The target is a bacterial alkyl hydroperoxide reductase subunit C/thiol specific antioxidant domain-containing protein.

Target sequence: MSSDAWNRLNLISSSERRANGFMAAWCAPCVRELPILARLCDKYENKGLNLIGVSLDISGPSAMQPIVSRLNVNFPVYWVGEKAISQYQIKSIPLLFLVKDGRIVRQIAGKQSEIFLDHQIRKFLE

Starting nanobody (VHH) sequence: QVKLQQSGGGLVQPGGSLRLSCAASESITGSYVVGWYRQAPGNQRELVATIISSGITFYADSVKGRFTISRDNAKNTVYLQMNNLEPGDTAVYYCNLYPLDSGGRLHKYWGQGTQVTVSS

In silico complex, binder last:
Amino acid sequence: MSSDAWNRLNLISSSERRANGFMAAWCAPCVRELPILARLCDKYENKGLNLIGVSLDISGPSAMQPIVSRLNVNFPVYWVGEKAISQYQIKSIPLLFLVKDGRIVRQIAGKQSEIFLDHQIRKFLE
Amino acid sequence: QVKLQQSGGGLVQPGGSLRLSCAASESITGSYVVGWYRQAPGNQRELVATIISSGITFYADSVKGRFTISRDNAKNTVYLQMNNLEPGDTAVYYCNLYPLDSGGRLHKYWGQGTQVTVSS
């Protein structure tokens, strides 16, 4: 998976409401948040939400694949690796970027309740 | 704040074995990944093996079947058992620890490096 393709997809997309979730297979709170994100993806897919996952796993794309399959994650998870940490100044995971018109309009750090994330996504889509 | 102390390297003949150790100065609980990397002179540092907090492991193709990563939680230590060593395994080996703290913040720690030399 090319980091150049990821970078252009993530921040340069001009018209989509995109949510970028940063995670790793070794991150227990990230894994626990995945079912919440999958439910919200399903709830808001017809309302313009484009949710993607970004893996920081040092071992490669195979790290997240079993987790995505086991939890029936319904959004794509791209492997970028630890280089994303410096590129986006990531200080914690799980981390959610809400991106509109190529600009990060909201950063949500740490595992959050479904109620909180639902509210944030609804406001983001309005 | 966490220190990683490495040991166990040295000089060995082809076909021999070595066990590298990486001891953390504190108990590491919760979510983490430990990686072993190696770097030969003039080369880029390359990932050799990982173990995560759940016990799942990964091996680079070049060492699969010859190297085994393991851990002893009571000693806060991760090991790399290296069997059937070849001259191409000669490198400085580094351990790396990537933990989450209780607030979800990422930290990154490196060991000091251990020379492994495989020669007749």

All structures and binding changes here come from computational modelling, not from measurement.

The first mutant combines F58N and P99K, and its predicted binding is enhanced. In the binder's CDR2, N58 rests against target S59 as the phenylalanine did. In CDR3, K99 grazes target W26, where proline had no steady contact. These small differences do not explain the gain, and neither mutation can be credited alone. Both are carried forward into the parent, meaning the best design so far.

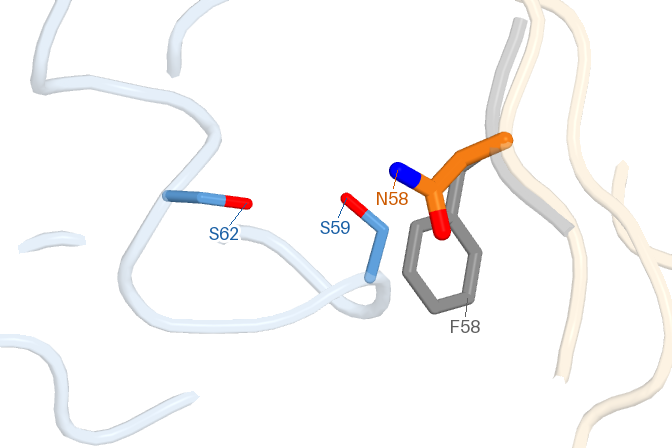
F58N beside target S59 and S62, with the old side chain gray, the new one orange and target residues blue. Here and below, any dashes link polar atoms that lie close in one sampled model; the text follows the consensus of the predictions, so the two can differ.

The R105N mutant is predicted to perform on par with the parent. Arginine and asparagine at this CDR3 position both only brush target K91 and S92, so the positive charge probably contributes little. The parent keeps R105.

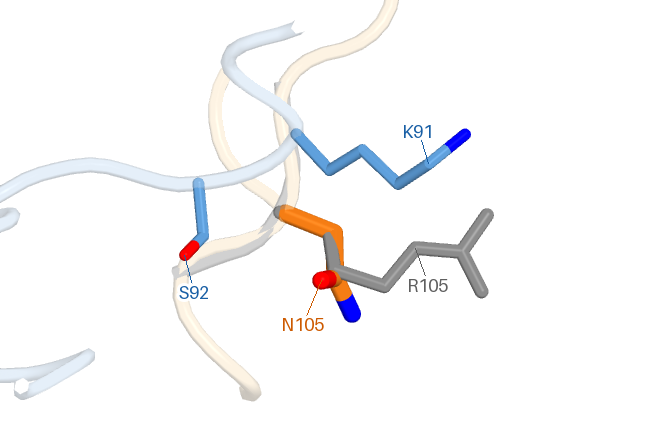
R105N with target K91 and S92.

With Y32L and L106T in place, the binder is expected to fall far short of the parent. In the parent, Y32 in CDR1 only skims target W26, while L106 in CDR3 packs against target W26, I85, K91 and I93 and makes a backbone hydrogen bond with K91. The mutant cannot be placed confidently on the target. A small, polar threonine may suit that largely hydrophobic patch poorly, but Y32L could also contribute. Both are dropped.

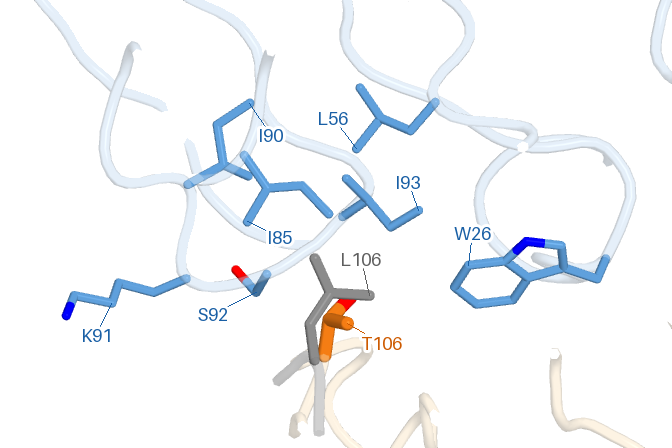
L106T among target W26, I85, K91 and I93.

The modelled complex bearing S31L and I52T is likely no tighter or looser than the parent's. In CDR1, S31 hydrogen-bonds to the backbone of target W26 and A28, whereas leucine lies along the target from W26 to P29. In CDR2, T52 retains isoleucine's contact with target W26. Elsewhere, binder T50 reaches target S59 and binder L100 loses target P29. New packing may offset the lost hydrogen bonds, and the parent stands.

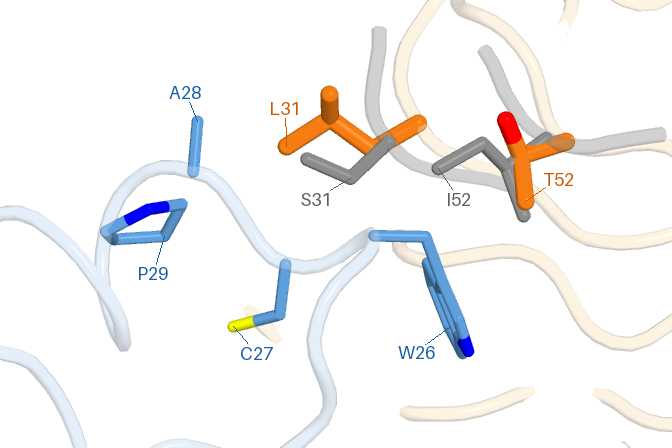
S31L and I52T with target W26, C27, A28 and P29.

Next comes Y32R, which greatly diminishes predicted binding. Like tyrosine, arginine hardly meets target W26. Its neighbour in the binder, V33, loses contact with target I58, although binder N58 gains a hydrogen bond to target S59. The damage may be indirect, with the long, charged side chain disturbing how CDR1 sits. Y32 stays.

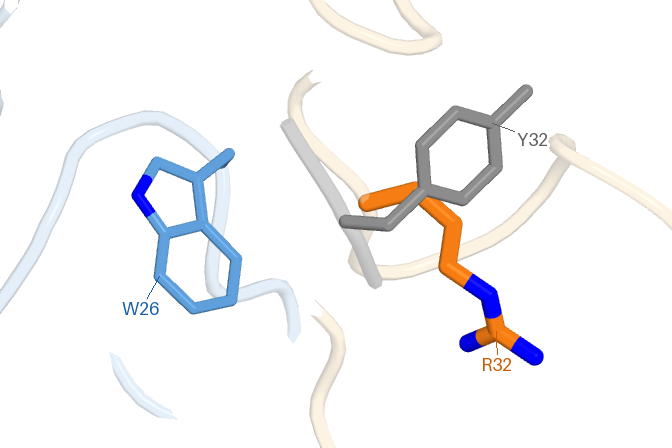
Y32R near target W26.

The mutant with V33A and Y98R is predicted to perform worse than the parent. Alanine keeps target W26 but no longer reaches target I58. In CDR3, R98 replaces tyrosine's hydrogen bond to target E82 with a salt bridge and still meets target I58, but gives up W26 and I85. Binder Y37 also loses its hydrogen bond to target E82, while binder I52 gains target A25. The charge pair apparently cannot repay the hydrophobic contact lost across both positions, and neither mutation is kept.

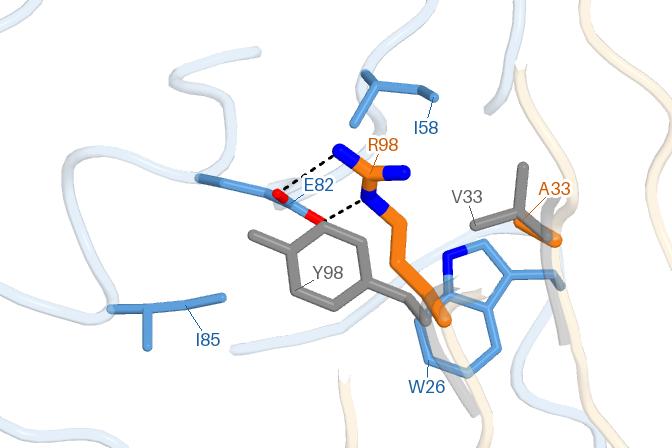
Y98R and V33A with target W26, I58, E82 and I85.

With I52Y in place, the binder appears in the model to match the parent. Tyrosine preserves the contact with target W26, adds target A25, and hydrogen-bonds to target D57 and S59. These bonds may do little more than replace bonds to water. The parent retains I52.

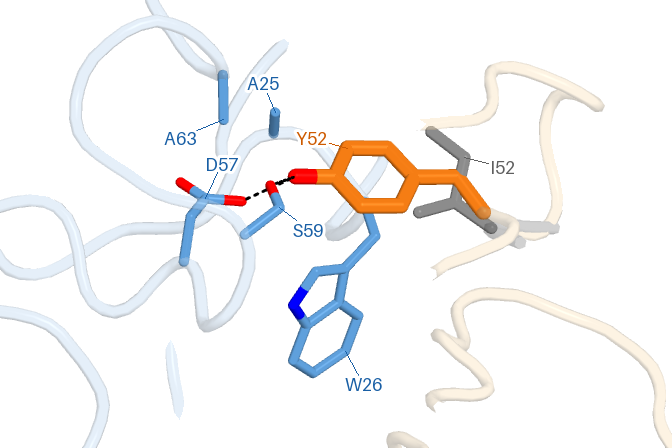
I52Y beside target A25, W26, D57 and S59.

The complex bearing L106I is predicted to be tighter than the parent's. Isoleucine holds on to target I85 and I93 and the backbone hydrogen bond with target K91, while exchanging side contacts with W26 and K91 for one with S92. Binder T50 and I52 gain target S59 and A25, respectively, although binder Y37 and K108 lose their hydrogen bond and salt bridge to target E82. A beta-branched hydrophobic residue may favor the extended backbone that pairs with this target loop. The mutant becomes the parent.

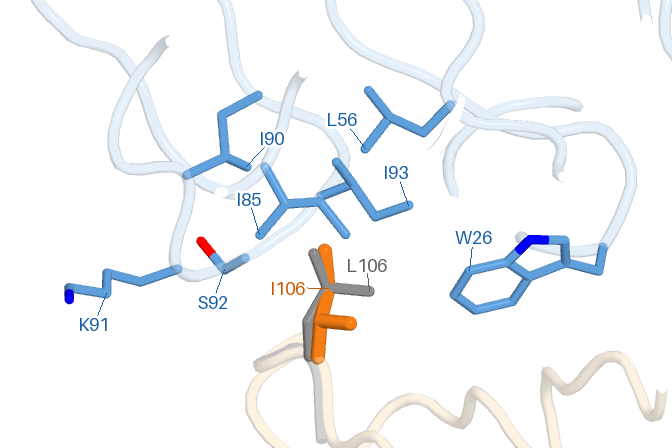
L106I among target W26, I85, K91, S92 and I93.

Here G104F is examined, and computed binding is essentially unaffected. This CDR3 position keeps its backbone hydrogen bond with target I93, and the new ring lies against target P29, G110 and K111. Since the added packing brings no clear benefit, the backbone bond is probably the useful part. G104 remains.

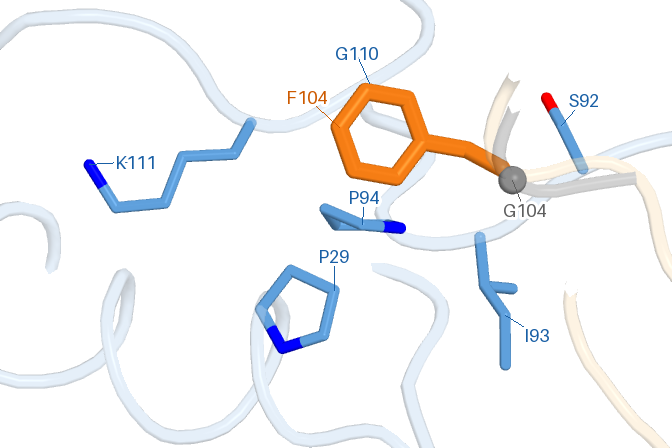
G104F with target P29, I93, G110 and K111.

Against the target, the Y98F mutant is expected to do about as well as the parent. The ring still meets target W26, I58 and E82, though no longer I85, and binder K108 recovers its salt bridge with target E82. The hydroxyl seems dispensable in this parent, but the mutation is not adopted.

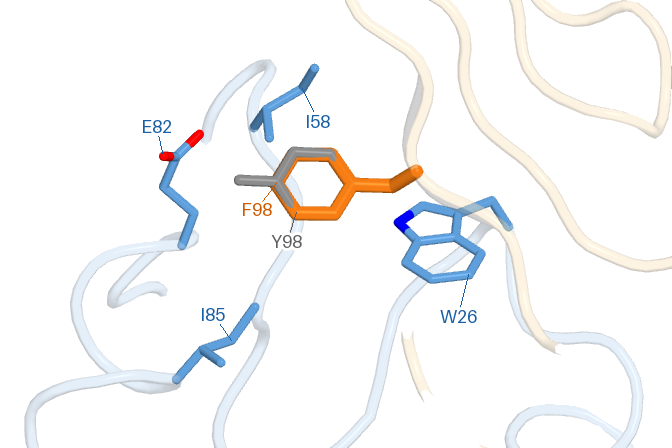
Y98F beside target W26, I58, E82 and I85.

Carrying L100Y and R105W, the binder is predicted to underperform the parent by a wide margin. The parent's L100, in CDR3, nestles among target W26, C27, P29 and I93, while its R105 is peripheral. No reliable bound arrangement emerges for the mutant. Tyrosine may be too bulky for the leucine's site, though its effect cannot be separated from the tryptophan's. Both are discarded.

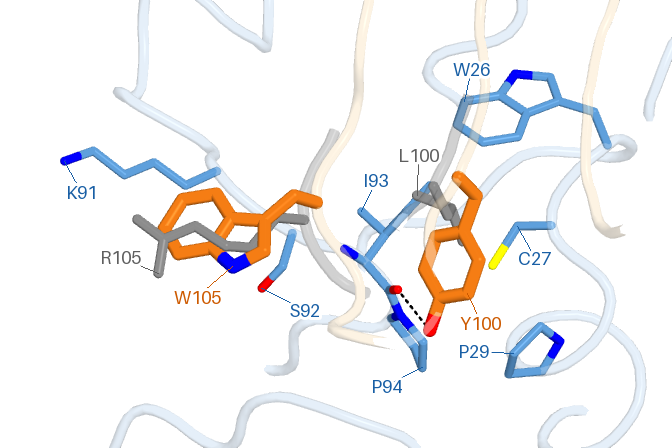
L100Y and R105W with target W26, C27, P29, K91, S92 and I93.

The modelled complex with S31G is likely looser than the parent's. Glycine loses serine's hydrogen bonds to the backbone of target W26 and A28 and makes only glancing contact with W26. Binder S53 also loses its bond to that residue's backbone, although binder I106 now touches the tryptophan. Given that leucine is tolerated alongside I52T, position 31 seems to need a side chain that either bonds or packs here. S31 is retained.

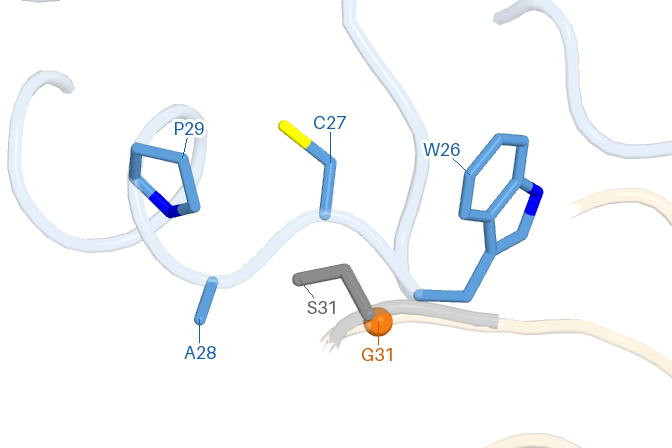
S31G beside target W26, C27, A28 and P29.

The next mutation, L100I, leaves predicted binding about the same. Isoleucine keeps target W26, P29 and I93 but loses C27, which binder S31 picks up. Binder I106 gains target K91, while binder T50 and I52 let go of target S59 and A25. A similarly sized aliphatic residue appears to serve equally well, and the parent is unchanged.

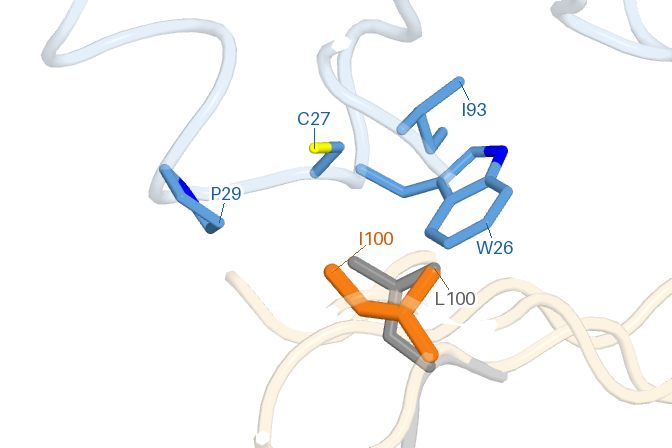
L100I among target W26, C27, P29 and I93.

The Y32S mutant performs level with the parent in the predictions. Serine grazes target W26 as tyrosine does, and binder S53 loses its hydrogen bond to that residue's backbone. The ring thus seems unnecessary, which suggests that the Y32R penalty comes from introducing arginine. Y32S is not carried forward.

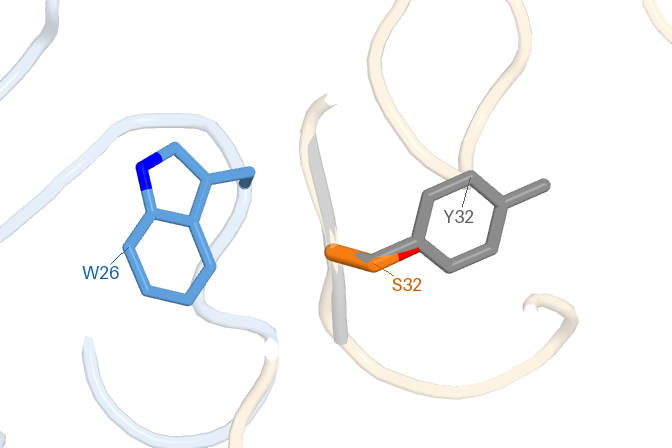
Y32S near target W26.

With L100R and G104K in place, the binder is expected to be far weaker than the parent. The model finds no dependable placement, so the new contacts are unknown. Arginine would bring charge into the nonpolar site around target W26, P29 and I93, and lysine would add more where binder G104 pairs with the target backbone. Either could be responsible, and neither is kept.

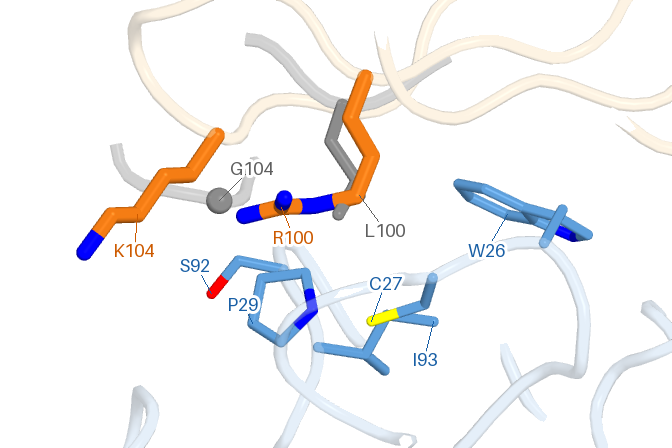
L100R and G104K with target W26, C27, P29, S92 and I93.

The complex bearing I52L is predicted to be about as tight as the parent's. Leucine covers the same target residues, A25 and W26, while binder T50 slips off target S59. Together with the tyrosine and threonine mutants, this suggests a permissive position. I52 stays.

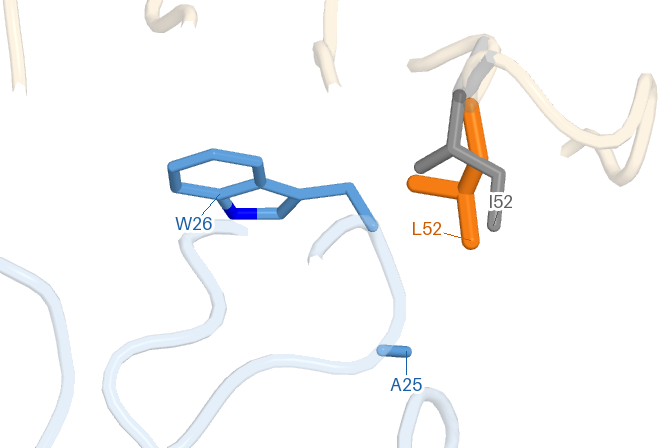
I52L beside target A25 and W26.

When I106W is examined, computed binding drops sharply. Tryptophan keeps target I85 and the backbone bond with target K91, and leans on that lysine, but loses target S92 and I93. A restored salt bridge from binder K108 to target E82 does not rescue it. The large ring probably cannot settle against target I93 as leucine and isoleucine do. The mutation is dropped.

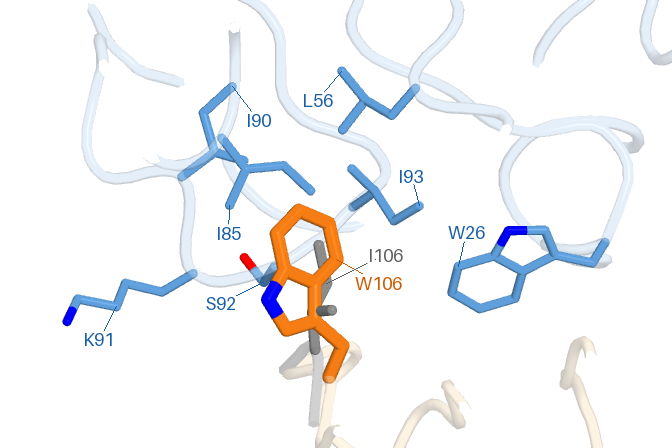
I106W among target I85, K91, S92 and I93.

The R105I mutant is predicted to perform much like the parent. Isoleucine, like arginine and asparagine, scarcely reaches target K91 and S92, so its hydrophobic surface probably goes unused. The parent keeps R105.

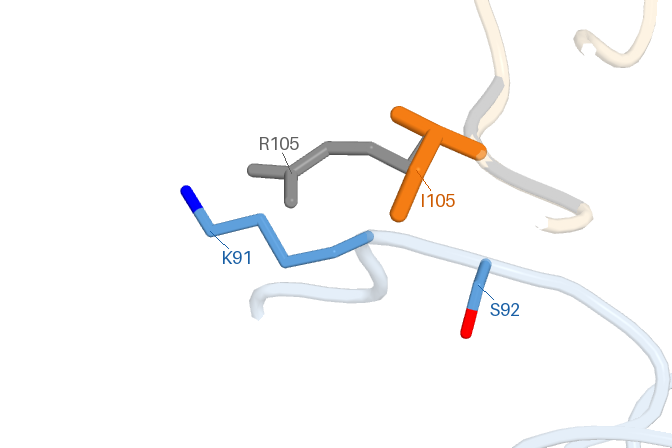
R105I with target K91 and S92.

The best design overall carries F58N, P99K and L106I. It is predicted to bind far better than the starting nanobody, with a confidently modelled interface.

Final sequence: QVKLQQSGGGLVQPGGSLRLSCAASESITGSYVVGWYRQAPGNQRELVATIISSGITNYADSVKGRFTISRDNAKNTVYLQMNNLEPGDTAVYYCNLYKLDSGGRIHKYWGQGTQVTVSS

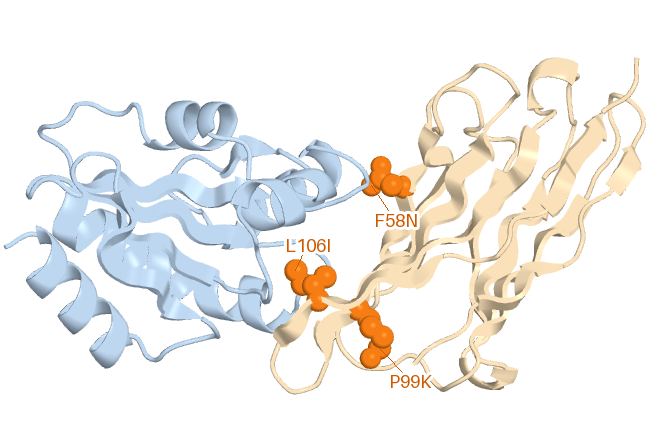
The whole final complex, with the target pale blue, the binder pale orange and the side chains changed by F58N, P99K and L106I as orange spheres.

The predictions favor a binder that surrounds target W26 and covers nearby I58, I85 and I93 with well-fitted hydrophobic side chains. In the binder's CDR3, that means tyrosine or phenylalanine at 98, leucine or isoleucine at 100, and isoleucine at 106, with backbone hydrogen bonds from 104 and 106 to target I93 and K91. In CDR1, they favor a side chain at 31 that engages the target around W26 and A28, with V33 spanning target W26 and I58. Binder L47 and T50 cover target I58 and S59, S53 bonds to the backbone of target W26, and N58 bonds to target S62, although N58 is only tested together with K99.

Binder positions 52 and 105 accept varied side chains without predicted gain, and salt bridges to target E82 bring no evident advantage. The predictions argue against glycine at 31, arginine at 32 and tryptophan at 106. On the less certain evidence of paired mutations, they also discourage bulk or charge at 100, threonine at 106, and shrinking V33 while placing arginine at 98.